Engineer: The target is a DUF4348 domain-containing protein from an unclassified Flavobacterium.

Target sequence: MRYIALVFLVLLTGCKNSKIENAPKDHGFDVFFEKFASDSVFQKKHFDFPVIAYYSDVDLPFDLKEKSIDEDSYFYTDFTKDKSIYDVSVERKKDSVIYTRRLRDTYHLPLIYKFAYKNKRWMFVEFSDLTD

Starting minibinder: GVTDEDLEEVLRRIEAAPNAEEVRRIGEAAYAEIERKNGPEERKRLLRELVRNARLVLLRHAREARQ

Folding the sequences together gives this model.
């Protein structure tokens, strides 16, 4: 019962537009993200390796492949120009933030970056590439 | 072709689905129907987004429950 209720609440939260920038207490996410977005040393230190990654496949359009990003497969991402290139949405909860971007001038499917507040610091914990 | 009413029904089934595999099955059936009716590419793209997002949420939850 409690387990089922938690799954249901997660789905309903997504469906109830809770993903619109409702900003409960965020543990200074915006200050963290400003540095995370543009400082490769800081960015790498805030990957919670192994970062879980999900990838879509155009040939099997509903298959999501789960992979891991290890330190050896880390690559730097510059987020500082995202609002000029992408439609960006940020869903905020107490201890998590989901940052979603998609190319603005065509309706592409999104890239999704999930952050969690762990051990008194923000960490990047999950990547999803839902693009074609 | 597939109509907005058809995608609304697909969404209702996805929201009721108990797991990511059932979401996949719902998506595959809906996709095949769009193709059979020569439906527009935009509708197939919307279906892909809907299904991929729903599966992601369910896979994430299942993973978190295992930890």
């Amino acid at each position: 019962m409690r387990y089922i209720a938690l799954v249901f609440l997660v789905l309903l939260t997504g469906c109830k537009n809770s993903k619109i920038e409702n900003a409960p207490k965020d543990h200074g996410f915006d200050v963290f993200f400003e540095k995370f977005a543009s400082d490769s040393v800081f960015q790498k230190k805030h990957f919670d390796f192994p970062v879980i990654a999900y990838y879509s496949d155009v040939d099997l359009p509903f298959d999501l492949k789960e992979k891991s990003i290890d330190e050896d497969s880390y690559f730097y991402t510059d987020f500082t120009k995202d609002k000029s290139i992408y439609d960006v949405s940020v869903e905020r909860k107490k201890d998590s933030v989901i940052y979603t971007r998609r190319l603005r001038d065509t309706y592409h499917l999104p890239l999704i970056y999930k952050f969690a507040y762990k051990n008194k610091r923000w960490m990047f914990v999950e990547f999803s590439d839902l693009t074609d | 072709g597939v109509t907005d009413e058809d995608l609304e029904e697909v969404l209702r089934r996805i929201e009721a689905a108990p797991n990511a595999e059932e979401v996949r099955r719902i998506g595959e059936a809906a996709y095949a129907e769009i193709e059979r009716k020569n439906g527009p590419e935009e509708r197939k793209r919307l279906l892909r987004e809907l299904v991929r997002n729903a599966r992601l949420v369910l896979l994430r939850h299942a993973r978190e429950a295992r930890q």

Analyst: All the structures and effects on binding here are computed predictions, not laboratory measurements.

Engineer: The first variant changes the binder's Arg52 to Ala and His61 to Phe, both in helix 3. What do the original residues touch?

Analyst: His61 has no steady contact. Arg52 packs against the target's Ser56, Leu109 and Leu130, hydrogen bonds to the backbone of Pro61 and Leu130, and forms a salt bridge with Asp132. Predicted affinity is much lower. Ala52 keeps only Leu130, and Phe61 makes no lasting contact. Losing the arginine is the likely cause, though this pair cannot establish that.

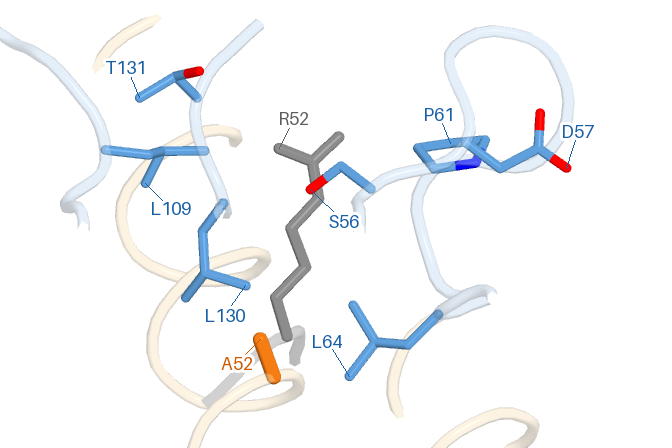
Arg52 to Ala near the target's Ser56, Pro61, Leu109 and Leu130, with the old side chain gray, the new one orange and target residues blue. Each close-up shows one of several predicted models, with close polar atoms joined by dashes; the text counts only contacts that most of the models share.

Engineer: What about Leu46 to Arg, at a helix 3 position with no steady target contact?

Analyst: Predicted affinity is essentially unchanged. Arginine doesn't engage the target either, so the starting design remains the parent sequence.

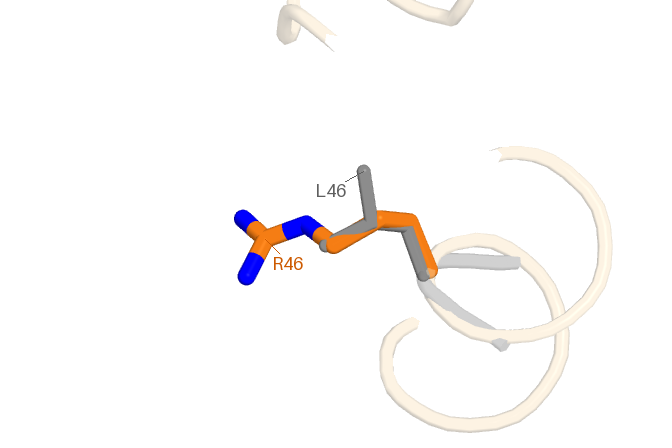
Leu46 to Arg, with no target residue near enough to draw.

Engineer: Binder Asn53, in the same helix, only grazes the target's Ile112 and Leu130. What does Asn53 to Gln do?

Analyst: It is predicted to stabilize the complex. Gln53 packs against Leu130, probably because its extra methylene extends its reach while keeping the amide. This variant becomes the parent sequence.

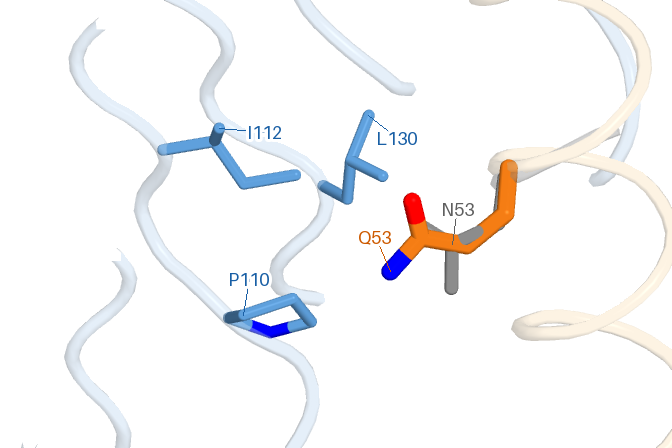
Asn53 to Gln beside the target's Pro110, Ile112 and Leu130.

Engineer: And Val57 to Ile? That valine, further along helix 3, has no consistent contact with the target.

Analyst: The predicted affinity stays about level. The pose shifts, but isoleucine finds no steady partner, and the mutation is not kept.

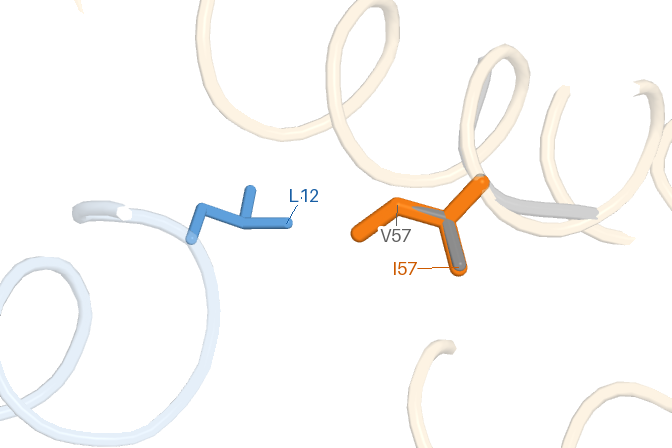
Val57 to Ile near the target's Leu12, with the old binder overlaid on the new pose.

Engineer: Suppose we combine Arg24 to Lys in helix 2 with Glu49 to Gly in helix 3.

Analyst: In the parent sequence, Arg24 rests on the target's Phe62, while Glu49 forms a salt bridge with its Arg102 and packs against Leu109. Predicted affinity is higher, and both mutations carry forward. Lys24 pairs with the target's Asp63, and Gly49 just brushes His108 and Leu109. The pose shifts: binder Leu46 now meets His108, and Arg52 trades Leu109 for Leu64 and a hydrogen bond to the Thr131 backbone. Glycine may let the helix settle against that loop, but neither mutation can be credited alone.

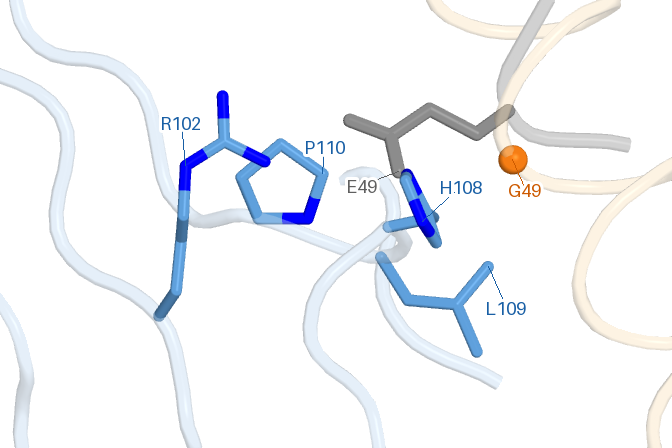
Glu49 to Gly beside the target's Arg102, His108, Leu109 and Pro110.

Engineer: Binder Arg45, in helix 3, leans on the target's Leu109. How does Arg45 to Met fare?

Analyst: There is little change in predicted affinity. Methionine touches Thr106 as well as Leu109, while binder Arg48 loses its packing on the target's Phe62. A flexible, uncharged chain apparently serves about as well here. Arg45 stays.

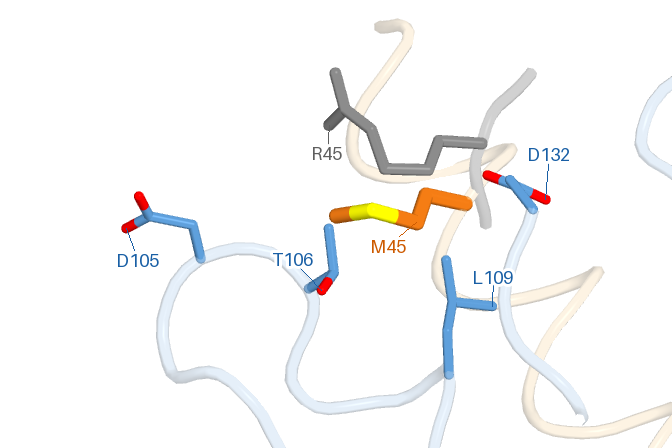
Arg45 to Met near the target's Asp105, Thr106, Leu109 and Asp132.

Engineer: What happens with Arg55 to Phe? This helix 3 arginine hydrogen bonds to the backbone of the target's Phe62.

Analyst: The mutation is predicted to destabilize the complex. The binder adopts a different pose, with Phe55 against the target's Tyr54, Tyr55, Leu64, Ser128 and Leu130. That packing doesn't seem to replace the hydrogen bond, which a phenyl ring cannot donate.

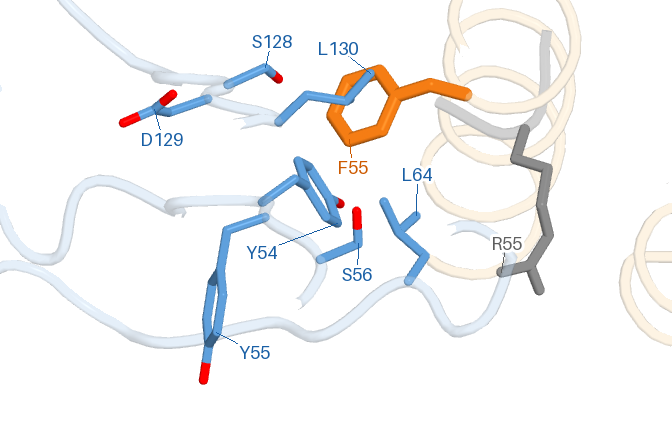
Arg55 to Phe among the target's Tyr54, Tyr55, Leu64, Ser128 and Leu130.

Engineer: And Arg55 to Ala, replacing that same backbone-binding arginine with a small side chain?

Analyst: Predicted affinity falls sharply. The pose again differs, and Ala55 touches only Leu130 on the target. Both replacements suggest that arginine helps fix the binder's orientation, and phenylalanine's packing may soften its loss. Neither is kept.

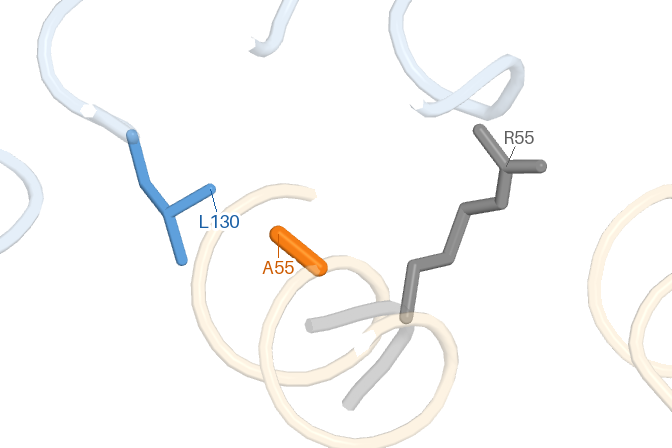
Arg55 to Ala near the target's Leu130, with the old binder overlaid on the new pose.

Engineer: Back in helix 2, Lys24 has its salt bridge with the target's Asp63. What about Lys24 to Asn?

Analyst: Predicted affinity is lower, so lysine stays. Asn24 still hydrogen bonds to Asp63, but a short, neutral amide is probably a poorer partner for the carboxylate than a positive charge. Binder Arg63 also moves near the target's Lys114, putting like charges together.

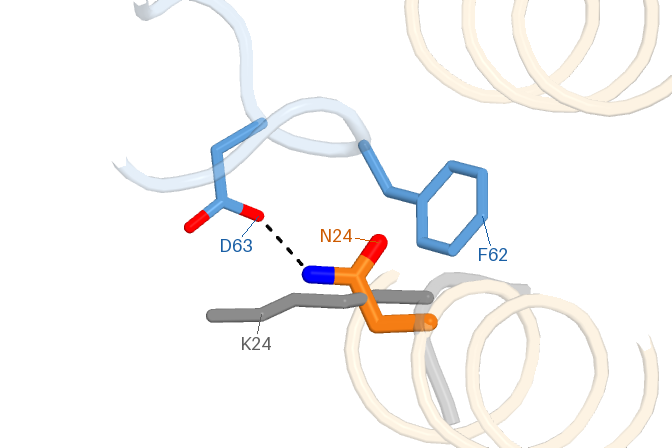
Lys24 to Asn near the target's Phe62 and Asp63, with the old binder overlaid on the new pose.

Engineer: Take Glu28 to Met, in helix 2, together with Arg52 to Asn.

Analyst: Glu28 packs against the target's Phe62. Arg52 currently touches Ser56, Leu64 and Leu130, bonds to the backbone of Pro61, Leu130 and Thr131, and pairs with Asp132. The combination is predicted to destabilize the complex greatly and is dropped. Met28 keeps the Phe62 contact. Asn52 retains Leu64, Leu130 and the Pro61 bond, but loses the salt bridge and the remaining backbone bonds. That points toward position 52, although methionine could contribute.

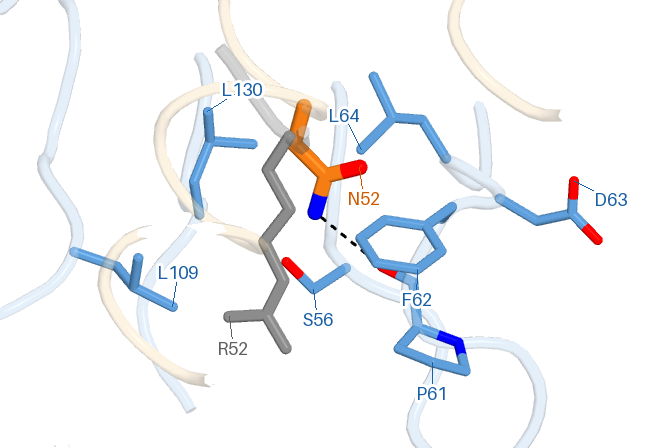
Arg52 to Asn near the target's Ser56, Pro61, Phe62, Leu64 and Leu130.

Engineer: What does Arg52 to Ala do by itself, starting from those same backbone bonds and the Asp132 salt bridge?

Analyst: Predicted affinity is far lower. The pose shifts, alanine keeps only the target's Leu130, and neighboring Gln53 on the binder loses a hydrogen bond to the target's His108 backbone. This isolates Arg52's importance. Its length and guanidinium group probably let it tie separate target loops together, so it remains in the parent sequence.

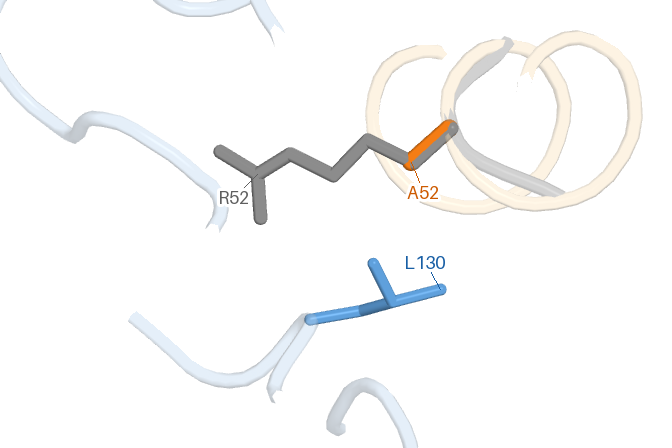
Arg52 to Ala near the target's Leu130, with the old binder overlaid on the new pose.

Engineer: Binder Val51, in helix 3, sits against the target's Phe62. How about Val51 to Phe?

Analyst: A large loss of affinity is predicted, and valine stays. Phe51 still packs on Phe62, so the contacts don't explain it. Binder Glu28, Tyr31, Leu47 and Arg48 also surround that ring, and there may be no room for more bulk.

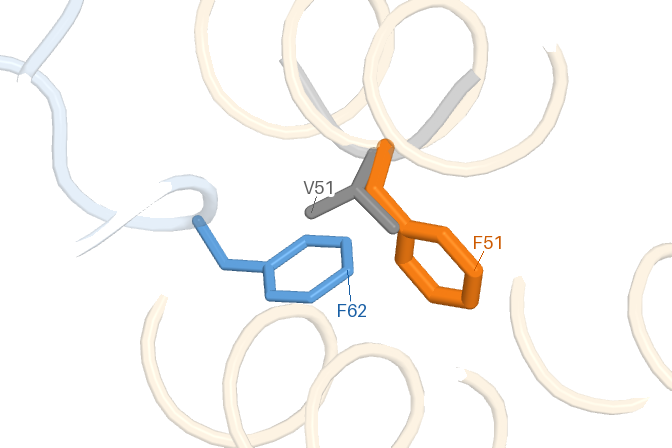
Val51 to Phe beside the target's Phe62, with the old binder overlaid on the new pose.

Engineer: In the current parent sequence, Gln53 bonds to the target's His108 backbone and packs against Pro110 and Leu130. What about Gln53 to Asp?

Analyst: That is predicted to destabilize the complex, so glutamine is retained. Asp53 makes only glancing contact with Leu130. Like the original asparagine it is probably too short, and its carboxylate cannot donate a hydrogen bond.

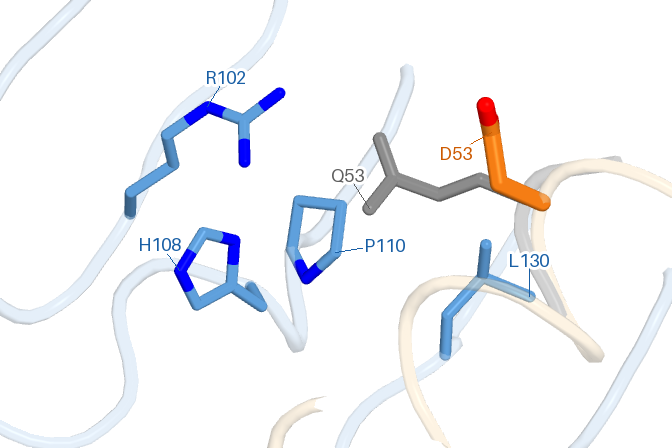
Gln53 to Asp near the target's Arg102, His108, Pro110 and Leu130.

Engineer: Binder Leu56, in helix 3, lies on the target's strands at Tyr54 and Ser128. What comes of Leu56 to Trp?

Analyst: Predicted affinity drops steeply, and the parent sequence stands. Tryptophan reaches Ile98, Ile112 and Leu130 and hydrogen bonds to Ser128, but leaves Tyr54. The pose shifts, with binder Arg45, Leu46 and Arg52 losing the target's Leu109, His108 and Leu64, respectively. The large ring seems to gain its contacts by displacing the helix.

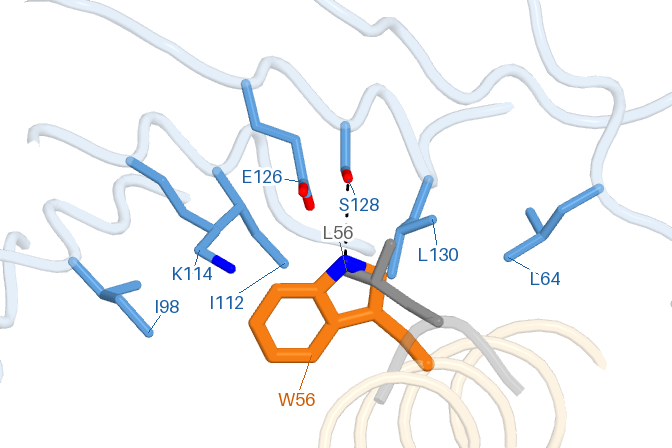
Leu56 to Trp near the target's Ile98, Ile112, Ser128 and Leu130.

Engineer: Consider Gly27 to Pro in helix 2 along with Arg45 to Phe. The glycine skims the target's Phe62, and the arginine packs on its Leu109.

Analyst: Together they lower predicted affinity and are not kept. In a different pose, Pro27 packs on Phe62, and Phe45 meets the target's Tyr107 instead of Leu109. Proline may distort the helix, or the aromatic ring may favor another placement; their effects can't be separated.

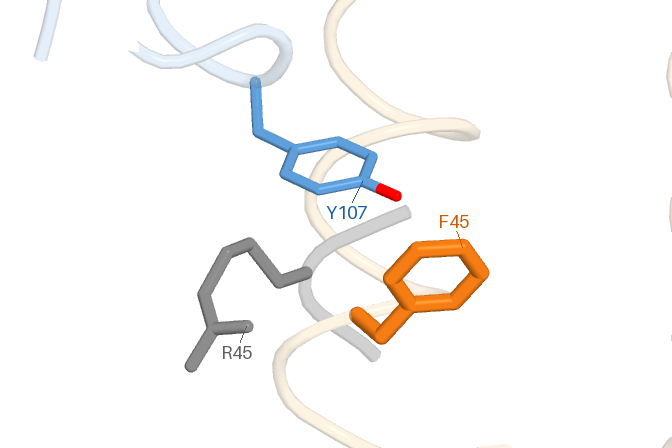
Arg45 to Phe near the target's Tyr107, with the old binder overlaid on the new pose.

Engineer: And Gly49 to Phe, where the binder only lightly touches the target's His108 and Leu109?

Analyst: It is predicted to destabilize the complex severely. Phe49 packs against His108 and Pro110, but the pose shifts. Binder Leu46 leaves His108, Arg45 leaves Leu109, and Arg48 loses its salt bridge with the target's Asp132. The ring probably wedges the helix away from this loop.

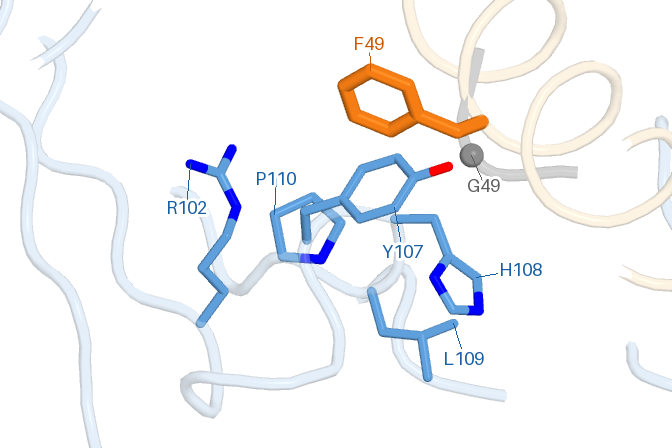
Gly49 to Phe near the target's Arg102, Tyr107, His108, Leu109 and Pro110.

Engineer: Which design comes out best overall?

Analyst: The one carrying Arg24 to Lys, Glu49 to Gly and Asn53 to Gln. Its predicted affinity is much higher than the starting design's, and its interface is modelled with confidence.

Final sequence: GVTDEDLEEVLRRIEAAPNAEEVKRIGEAAYAEIERKNGPEERKRLLRGLVRQARLVLLRHAREARQ

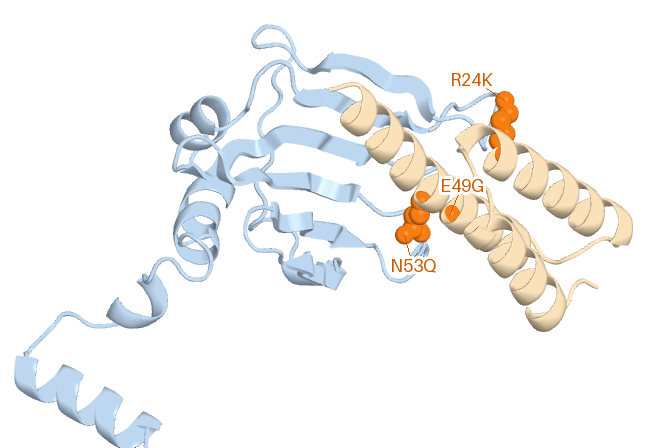
The whole final complex, with the target pale blue, the binder pale orange and side chains that differ from the start as orange spheres.

Engineer: So what does this target want from a binder?

Analyst: The predictions favor a helix 3 that bonds to the target's loop backbones: Arg52 reaching Pro61, Leu130 and Thr131 while pairing with Asp132, Arg55 reaching Phe62, and Gln53 reaching His108. They favor modest hydrophobic side chains, with Val51 against the target's Phe62 and Leu56 against its Tyr54, a positive residue at binder position 24 facing Asp63, and little bulk at 49.

Binder position 45 accepts methionine, and the substitutions tried at 46 and 57 make little predicted difference. The predictions argue against shortening residues 52, 53 or 55, and against aromatic rings at 49, 51, 55 or 56, even when those rings add contacts.